The target is the bacterial crossover junction endodeoxyribonuclease RusA.

Target sequence: MIEIVLSQVPVPKSNRYVRRKGGKVFKPPRVKNWEVRALWEISQQYSGKPLEGKLSMDVVLVLPNNRKRDIDNMLKSLWDILERAGVIKNDHQIYEIRTIKKVIKGEQKTIVRIKEFTEDH

Starting minibinder: QYYDFEGYRFTEAELEELGELILLHMRLRREGASEAAYEEFRAFFEEFFRRMGQDASPFWAKLQ

Predicted structure:
């Protein structure tokens, strides 16, 4: 089992574009900042080869406020960065996922635990 | 416009390049790159910060 702790929650992909003044669409800076910080923090916590085979994943999302955020959109961003960072080969490996959202005002983190998926039945 | 990261200021394009450098560093560590390959990467990494007018040494120490 491996554990990775990120200091921020994933920025949902559906919220990665905003209209700026003048009508043009662009990625908001916080999306880029989150991605680079996540890569940085993963690099400090995981140095192995990409995990192989079927995986079970637990995710705790600690959110700083009650703003509406969908777990599935945050997971898509998280899985993308785990794949880019070489923790997993592809999110198709994930056979079991458990995710909890918690709201703690002014606090943010993402806790990811990954282990081999075993079918006990 | 500039964005703060680990005590440094970056444009959006510079943040993208930093992300790619972090990924390359992770790959070199995983593959057990030669000392020469690592020194070449370090020189490129230091030049990136120098173009920004900033010292790479504190950031490099955190990568280790």
């Amino acid at each position: 089992m491996i554990e990775i702790v990120l200091s921020q929650v994933p920025v949902p992909k559906s919220n990665r574009y905003v209209r700026r003044k003048g009508g043009k669409v662009f990625k908001p800076p916080r999306v880029k900042n989150w991605e680079v910080r996540a890569l940085w923090e993963i690099s400090q916590q995981y140095s192995g080869k990409p995990l192989e085979g079927k995986l079970s994943m637990d995710v705790v999302l600690v959110l700083p406020n009650n703003r509406k955020r969908d777990i599935d959109n945050m997971l898509k961003s998280l899985w993308d960065i785990l794949e880019r960072a070489g923790v997993i080969k592809n999110d198709h490996q994930i056979y079991e996922i458990r995710t909890i959202k918690k709201v703690i005002k002014g606090e943010q983190k993402t806790i990811v635990r990954i282990k081999e998926f075993t079918e006990d039945h | 416009q500039y964005y703060d990261f680990e005590g440094y200021r970056f444009t959006e394009a510079e943040l993208e390049e930093l992300g790619e450098l972090i990924l390359l560093h992770m790959r070199l560590r995983r593959e057990g790159a030669s000392e020469a390959a690592y020194e070449e990467f370090r020189a490129f990494f230091e030049e990136f910060f120098r173009r920004m007018g900033q010292d790479a040494s504190p950031f490099w120490a955190k990568l280790q």

All structures and binding effects here are computed predictions, not experimental measurements.

## Trial 1: Asp4Gln

Asp4Gln, in the binder's first strand, leaves predicted binding about the same. Either side chain only grazes target Asn33, so the charge seems to matter little. The starting design remains the incumbent.

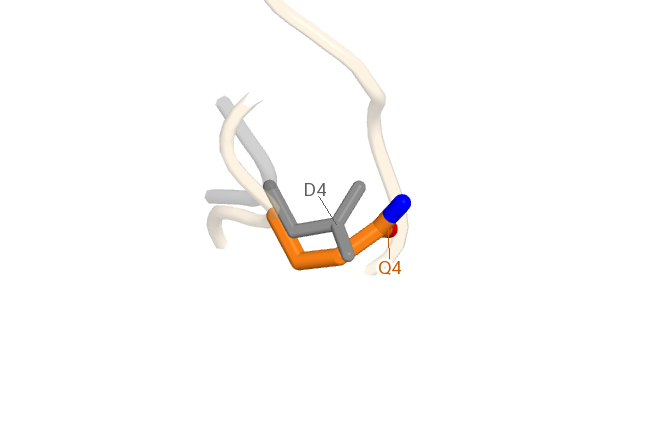
Asp4Gln, old side chain gray and new orange; target residues, blue in other close-ups, are too distant to appear. Only one of the repeated predictions is pictured each time, with dashes for its possible hydrogen bonds; a bond that most other predictions lack is treated as absent in the text.

## Trial 2: Glu12Ala + Gly19Asp + Arg30Val

Together, the first-helix swaps Glu12Ala + Gly19Asp + Arg30Val are predicted to be neutral and are dropped. Ala12 meets target Pro29. Asp19 forms salt bridges with target Lys32 and Arg84 but sits near the like-charged Glu35. Val30 touches target Lys49, giving up arginine's hydrogen bonds to the backbone of Gly48 and Ala85. Benefits and costs may cancel.

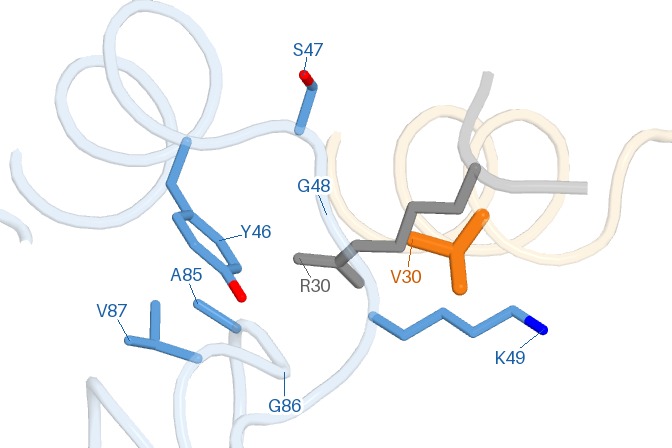
Arg30Val beside target Gly48, Lys49, Ala85 and Gly86.

## Trial 3: Phe5Trp

Phe5Trp makes no real predicted difference and is set aside. Both rings lie against target Val36, Arg37 and Trp40. Tryptophan adds a hydrogen bond from the strand to target Asn33, while binder Lys62 loses its backbone hydrogen bond to target Gln44.

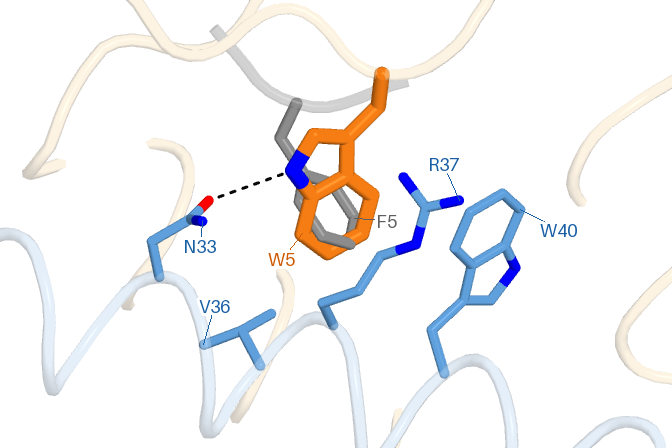
Phe5Trp with target Asn33, Val36, Arg37 and Trp40.

## Trial 4: Leu18Phe

Leu18Phe, in the first helix, brings a large predicted gain and becomes part of the incumbent. Leucine rests on target Val36, whereas phenylalanine reaches Trp40. Packing an aromatic ring against that broad indole probably explains the gain, which comes despite binder Arg30 losing a hydrogen bond to target Ala85.

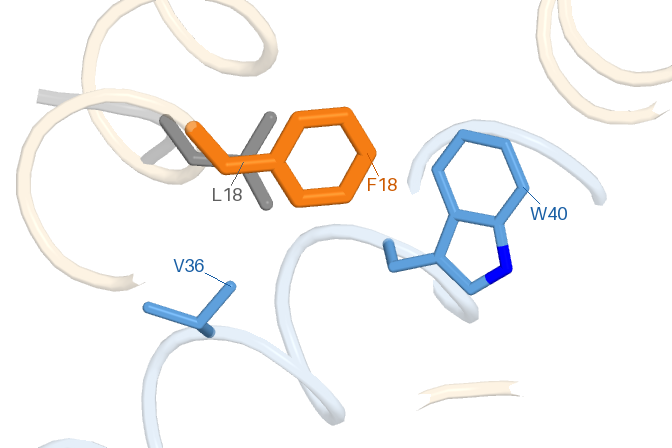
Leu18Phe with target Val36 and Trp40.

## Trial 5: Phe5Ile

Predicted binding holds level with Phe5Ile, and the incumbent stays. The smaller side chain keeps target Val36 and Trp40 but leaves Arg37, whose salt bridge shifts from binder Glu6 to Asp4. This strand position does not appear to need a ring.

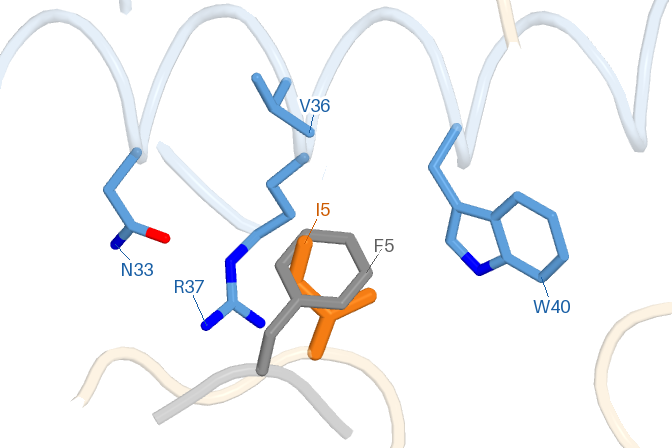
Phe5Ile with target Asn33, Val36, Arg37 and Trp40.

## Trial 6: Lys62Met

Lys62Met, in the third helix, gives a predicted loss and is discarded. Both side chains lie against target Trp40 and Gln44, so the contacts do not explain it. Lysine's charged tip may suit this spot better than a wholly nonpolar chain.

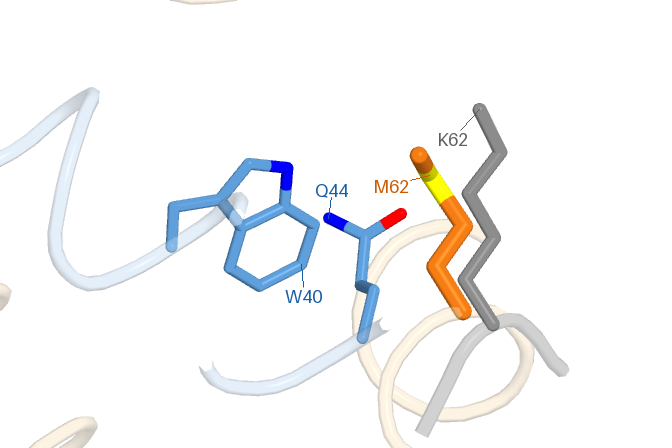
Lys62Met with target Trp40 and Gln44.

## Trial 7: Met26Phe

A predicted gain follows Met26Phe, and this first-helix swap is carried forward. Methionine touches target Ser43 and Ala85; phenylalanine keeps both and adds Leu39 and Ile42, plausibly filling a largely hydrophobic patch more completely. The binder's terminal Gln64 also gains a backbone-to-backbone hydrogen bond with target Ser43.

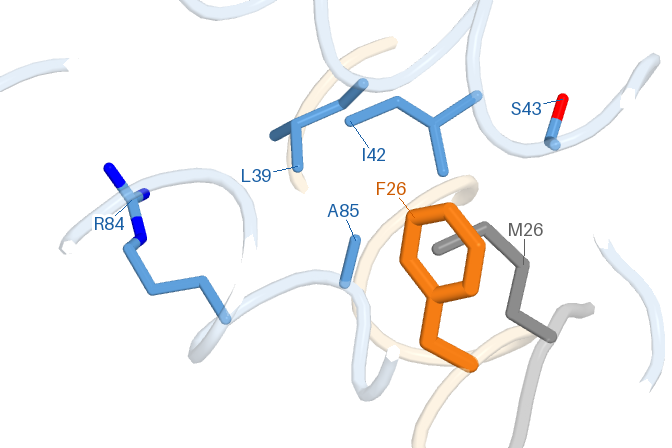
Met26Phe among target Leu39, Ile42, Ser43, Arg84 and Ala85.

## Trial 8: Gly19Ala

Gly19Ala causes a large predicted loss, so glycine stays. Both residues only brush target Val36, leaving no direct explanation. Nearby on the first helix, Glu12 and Leu15 lose touch with target Pro29 and Asn33, respectively, which may reflect a shifted fit. Simple crowding is doubtful, since the larger aspartate is tolerated alongside other swaps in trial 2.

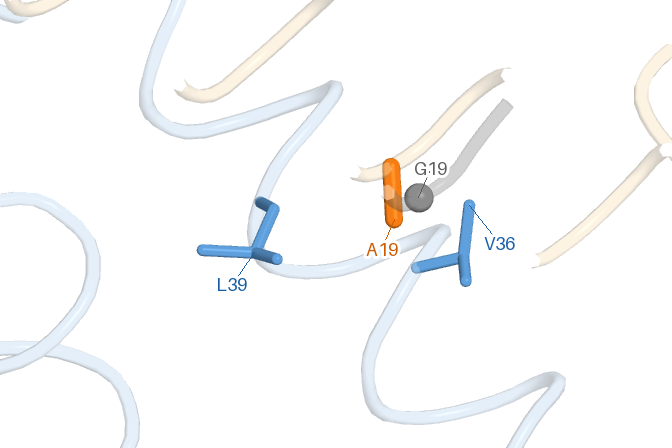
Gly19Ala with target Val36 and Leu39.

## Trial 9: Tyr3Phe

With Tyr3Phe the prediction is essentially unchanged, and tyrosine stays. Either ring reaches from the strand to target Pro29 and Asn33, suggesting that the hydroxyl contributes little.

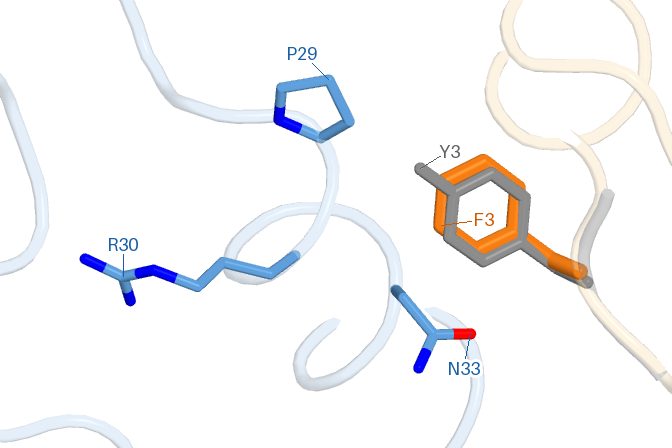
Tyr3Phe with target Pro29, Arg30 and Asn33.

## Trial 10: Phe18Met

Phe18Met produces a large predicted loss and is rejected. Methionine touches target Val36 and Trp40, as the incumbent's phenylalanine now does, but a flexible chain probably replaces a flat ring poorly. Farther off, binder Gln64 loses its hydrogen bonds to target Ser43 and Gln44.

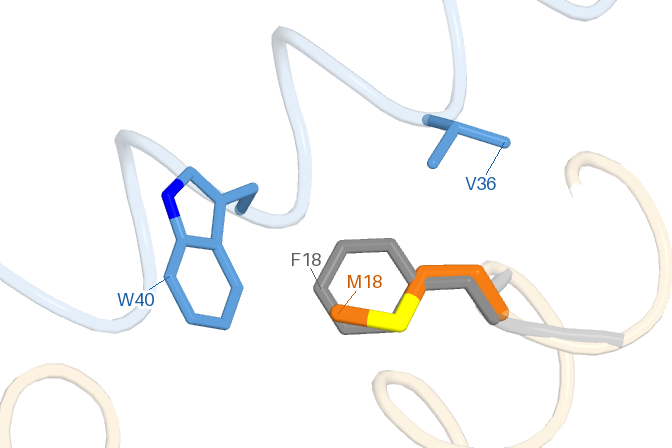
Phe18Met with target Val36 and Trp40.

## Trial 11: Asp4Tyr + Phe5Ile + Leu15Phe

Asp4Tyr + Phe5Ile + Leu15Phe yields a predicted gain, and all three enter the incumbent. On the strand, Tyr4 keeps a hydrogen bond from its backbone to target Arg37, while Ile5 holds Arg37 and Trp40 but releases Val36. On the first helix, Phe15 covers target Lys32, Asn33 and Val36, just as leucine does.

A larger residue at 15 may complement a smaller one at 5 around target Val36. No single swap can take the credit, however, and Phe5Ile alone is neutral on an earlier incumbent.

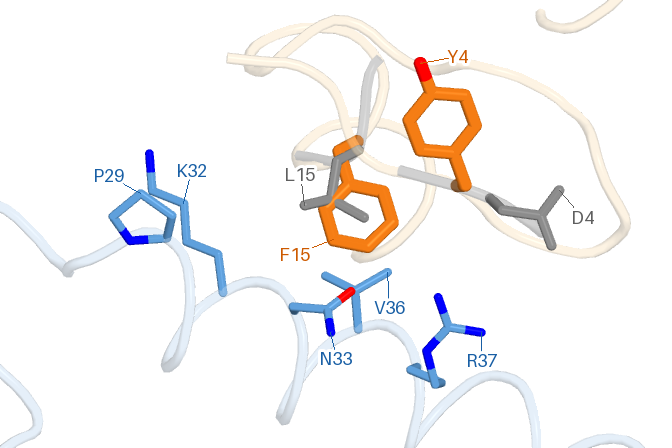
Leu15Phe and Asp4Tyr with target Pro29, Lys32, Asn33, Val36 and Arg37.

## Trial 12: Leu63Tyr

In the binder's tail, Leu63Tyr leads to a large predicted loss and is not kept. Tyrosine retains target Trp40 and adds Ser43, but neighbouring binder Gln64 loses its backbone hydrogen bond to Ser43 and its packing against Ser43 and Gln44. The bulkier ring may displace the end of the chain.

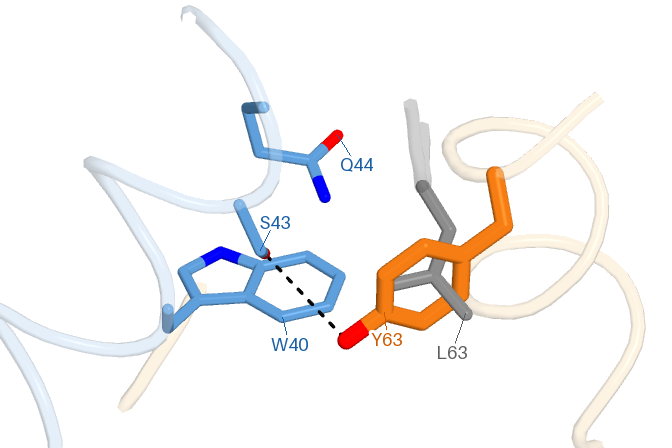
Leu63Tyr with target Trp40, Ser43 and Gln44.

## Trial 13: Tyr3Phe

On the updated incumbent, Tyr3Phe again shows neither predicted gain nor loss and is left out. Both rings contact target Pro29, Lys32 and Asn33, so the hydroxyl still looks dispensable.

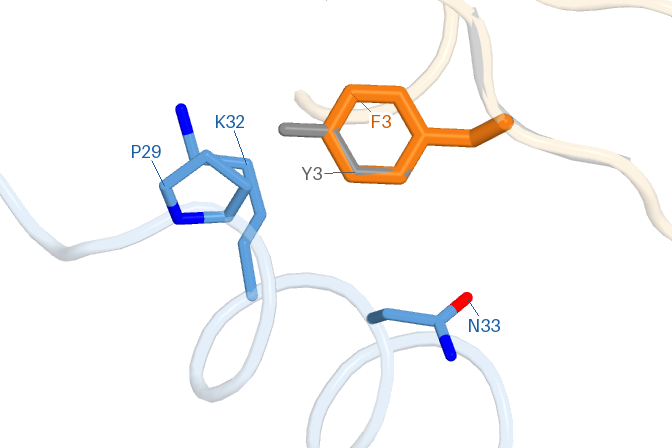
Tyr3Phe with target Pro29, Lys32 and Asn33.

## Trial 14: Phe26Lys

Phe26Lys incurs a large predicted loss, and the incumbent stands. Lysine keeps target Ser43 and hydrogen bonds to the backbone of Tyr46, but abandons Leu39, Ile42 and Ala85. The polar bond apparently cannot repay the lost hydrophobic packing.

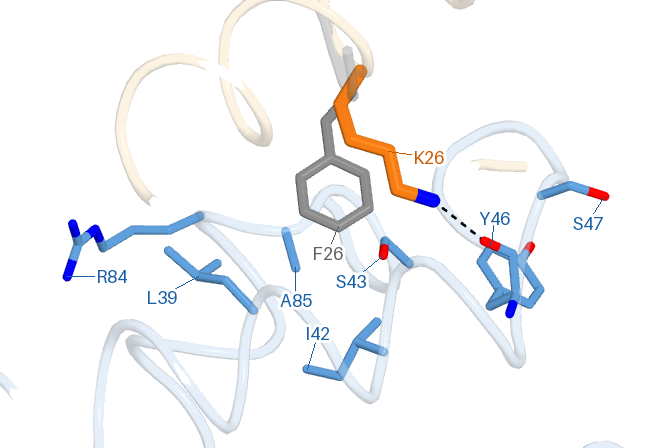
Phe26Lys with target Leu39, Ile42, Ser43, Tyr46 and Ala85.

## Trial 15: Phe26Tyr + Phe59Gln + Gln64Asn

The result of Phe26Tyr + Phe59Gln + Gln64Asn is a large predicted loss, and none is kept. Tyr26 hydrogen bonds to the backbone of target Leu39 and Ser43 but loses Ile42. In the third helix, Gln59 touches target Gln44 and replaces an aromatic neighbour of Trp40 with a polar one. The shorter Asn64 has no stable hold on the target, where glutamine engages Ser43 and Gln44. Any of these could contribute.

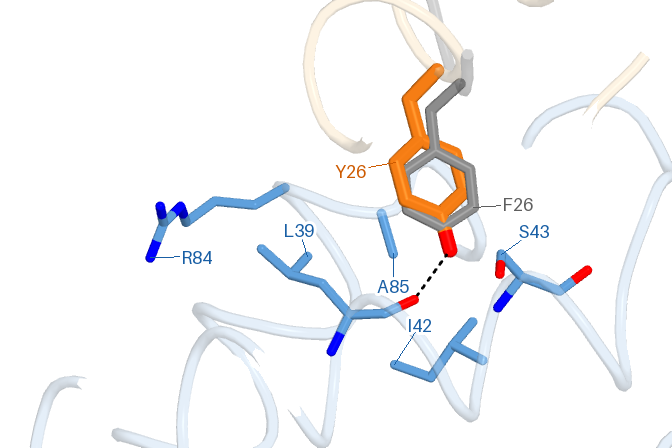
Phe26Tyr with target Leu39, Ile42, Ser43, Arg84 and Ala85.

## Trial 16: Tyr4Phe

Tyr4Phe scarcely moves predicted binding, so tyrosine remains. This strand residue bonds to target Arg37 through its own backbone, which needs no side-chain hydroxyl.

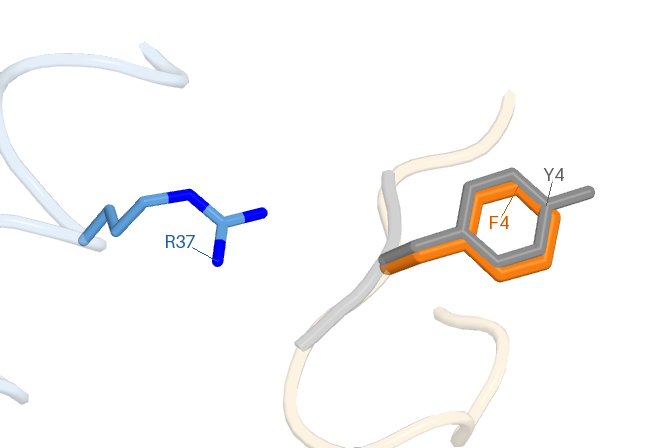
Tyr4Phe beside target Arg37.

## Trial 17: Ile5Leu

Ile5Leu is a predicted tie and is not adopted. Both isomers sit against target Arg37 and Trp40, consistent with a position that accepts varied hydrophobic shapes. Binder Glu6 regains a hydrogen bond to target Trp40 without evident benefit.

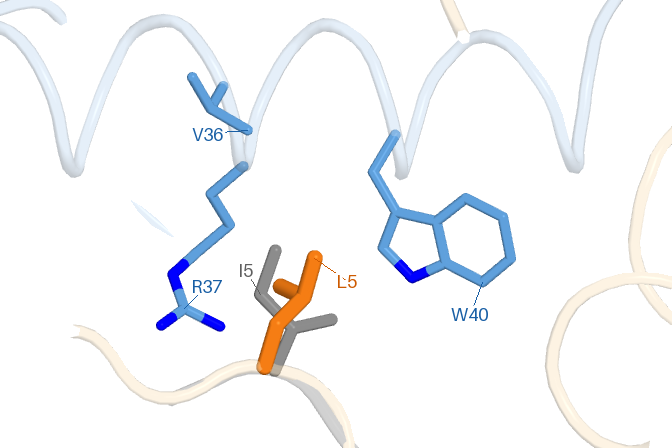
Ile5Leu with target Val36, Arg37 and Trp40.

## Trial 18: Phe18Pro

Phe18Pro gives a large predicted loss and is rejected. The variant cannot be placed reliably on the target, so its contacts are unknown. Proline removes the ring that meets target Trp40 and, lacking a backbone amide hydrogen, probably disrupts the first helix.

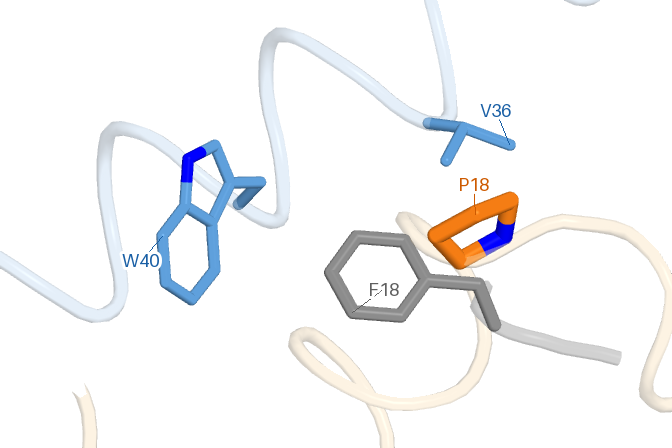
Phe18Pro laid onto the incumbent's pose, with target Val36 and Trp40.

## The best design and what RusA favors

The best design carries Asp4Tyr + Phe5Ile + Leu15Phe + Leu18Phe + Met26Phe. It shows a large predicted gain over the start, with a confidently modelled interface.

Final sequence: QYYYIEGYRFTEAEFEEFGELILLHFRLRREGASEAAYEEFRAFFEEFFRRMGQDASPFWAKLQ

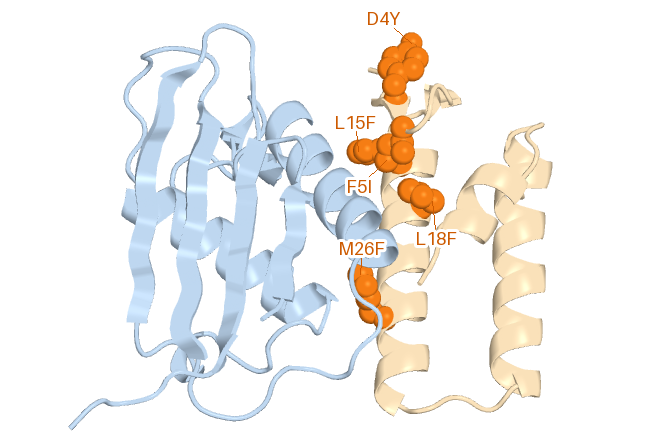
The final complex, target pale blue and binder pale orange, with side chains that differ from the start as orange spheres.

The predictions favor hydrophobic coverage of the target's helical face from Lys32 to Gln44, centred on Trp40. The clearest preferences are phenylalanine at binder position 18, against Trp40, and at 26, against Leu39, Ile42, Ser43 and Ala85. Binder Ile5, Ile22, Phe59, Lys62 and Leu63 also surround Trp40. Position 5 accepts several hydrophobic side chains, whereas 62 prefers lysine to methionine and 63 prefers leucine to tyrosine.

At one end of the interface, binder Phe15 belongs to a favorable combination, Glu12 and Glu16 form salt bridges with target Lys32, and positions 3 and 4 take either tyrosine or phenylalanine. At the other, Gln64's hold on target Ser43 and Gln44 looks worth preserving, since it erodes in several large predicted losses, though its role is never isolated.

The predictions disfavor methionine or proline at 18, alanine at 19 and lysine at 26, and they give no support to trading hydrophobic packing for extra hydrogen bonds.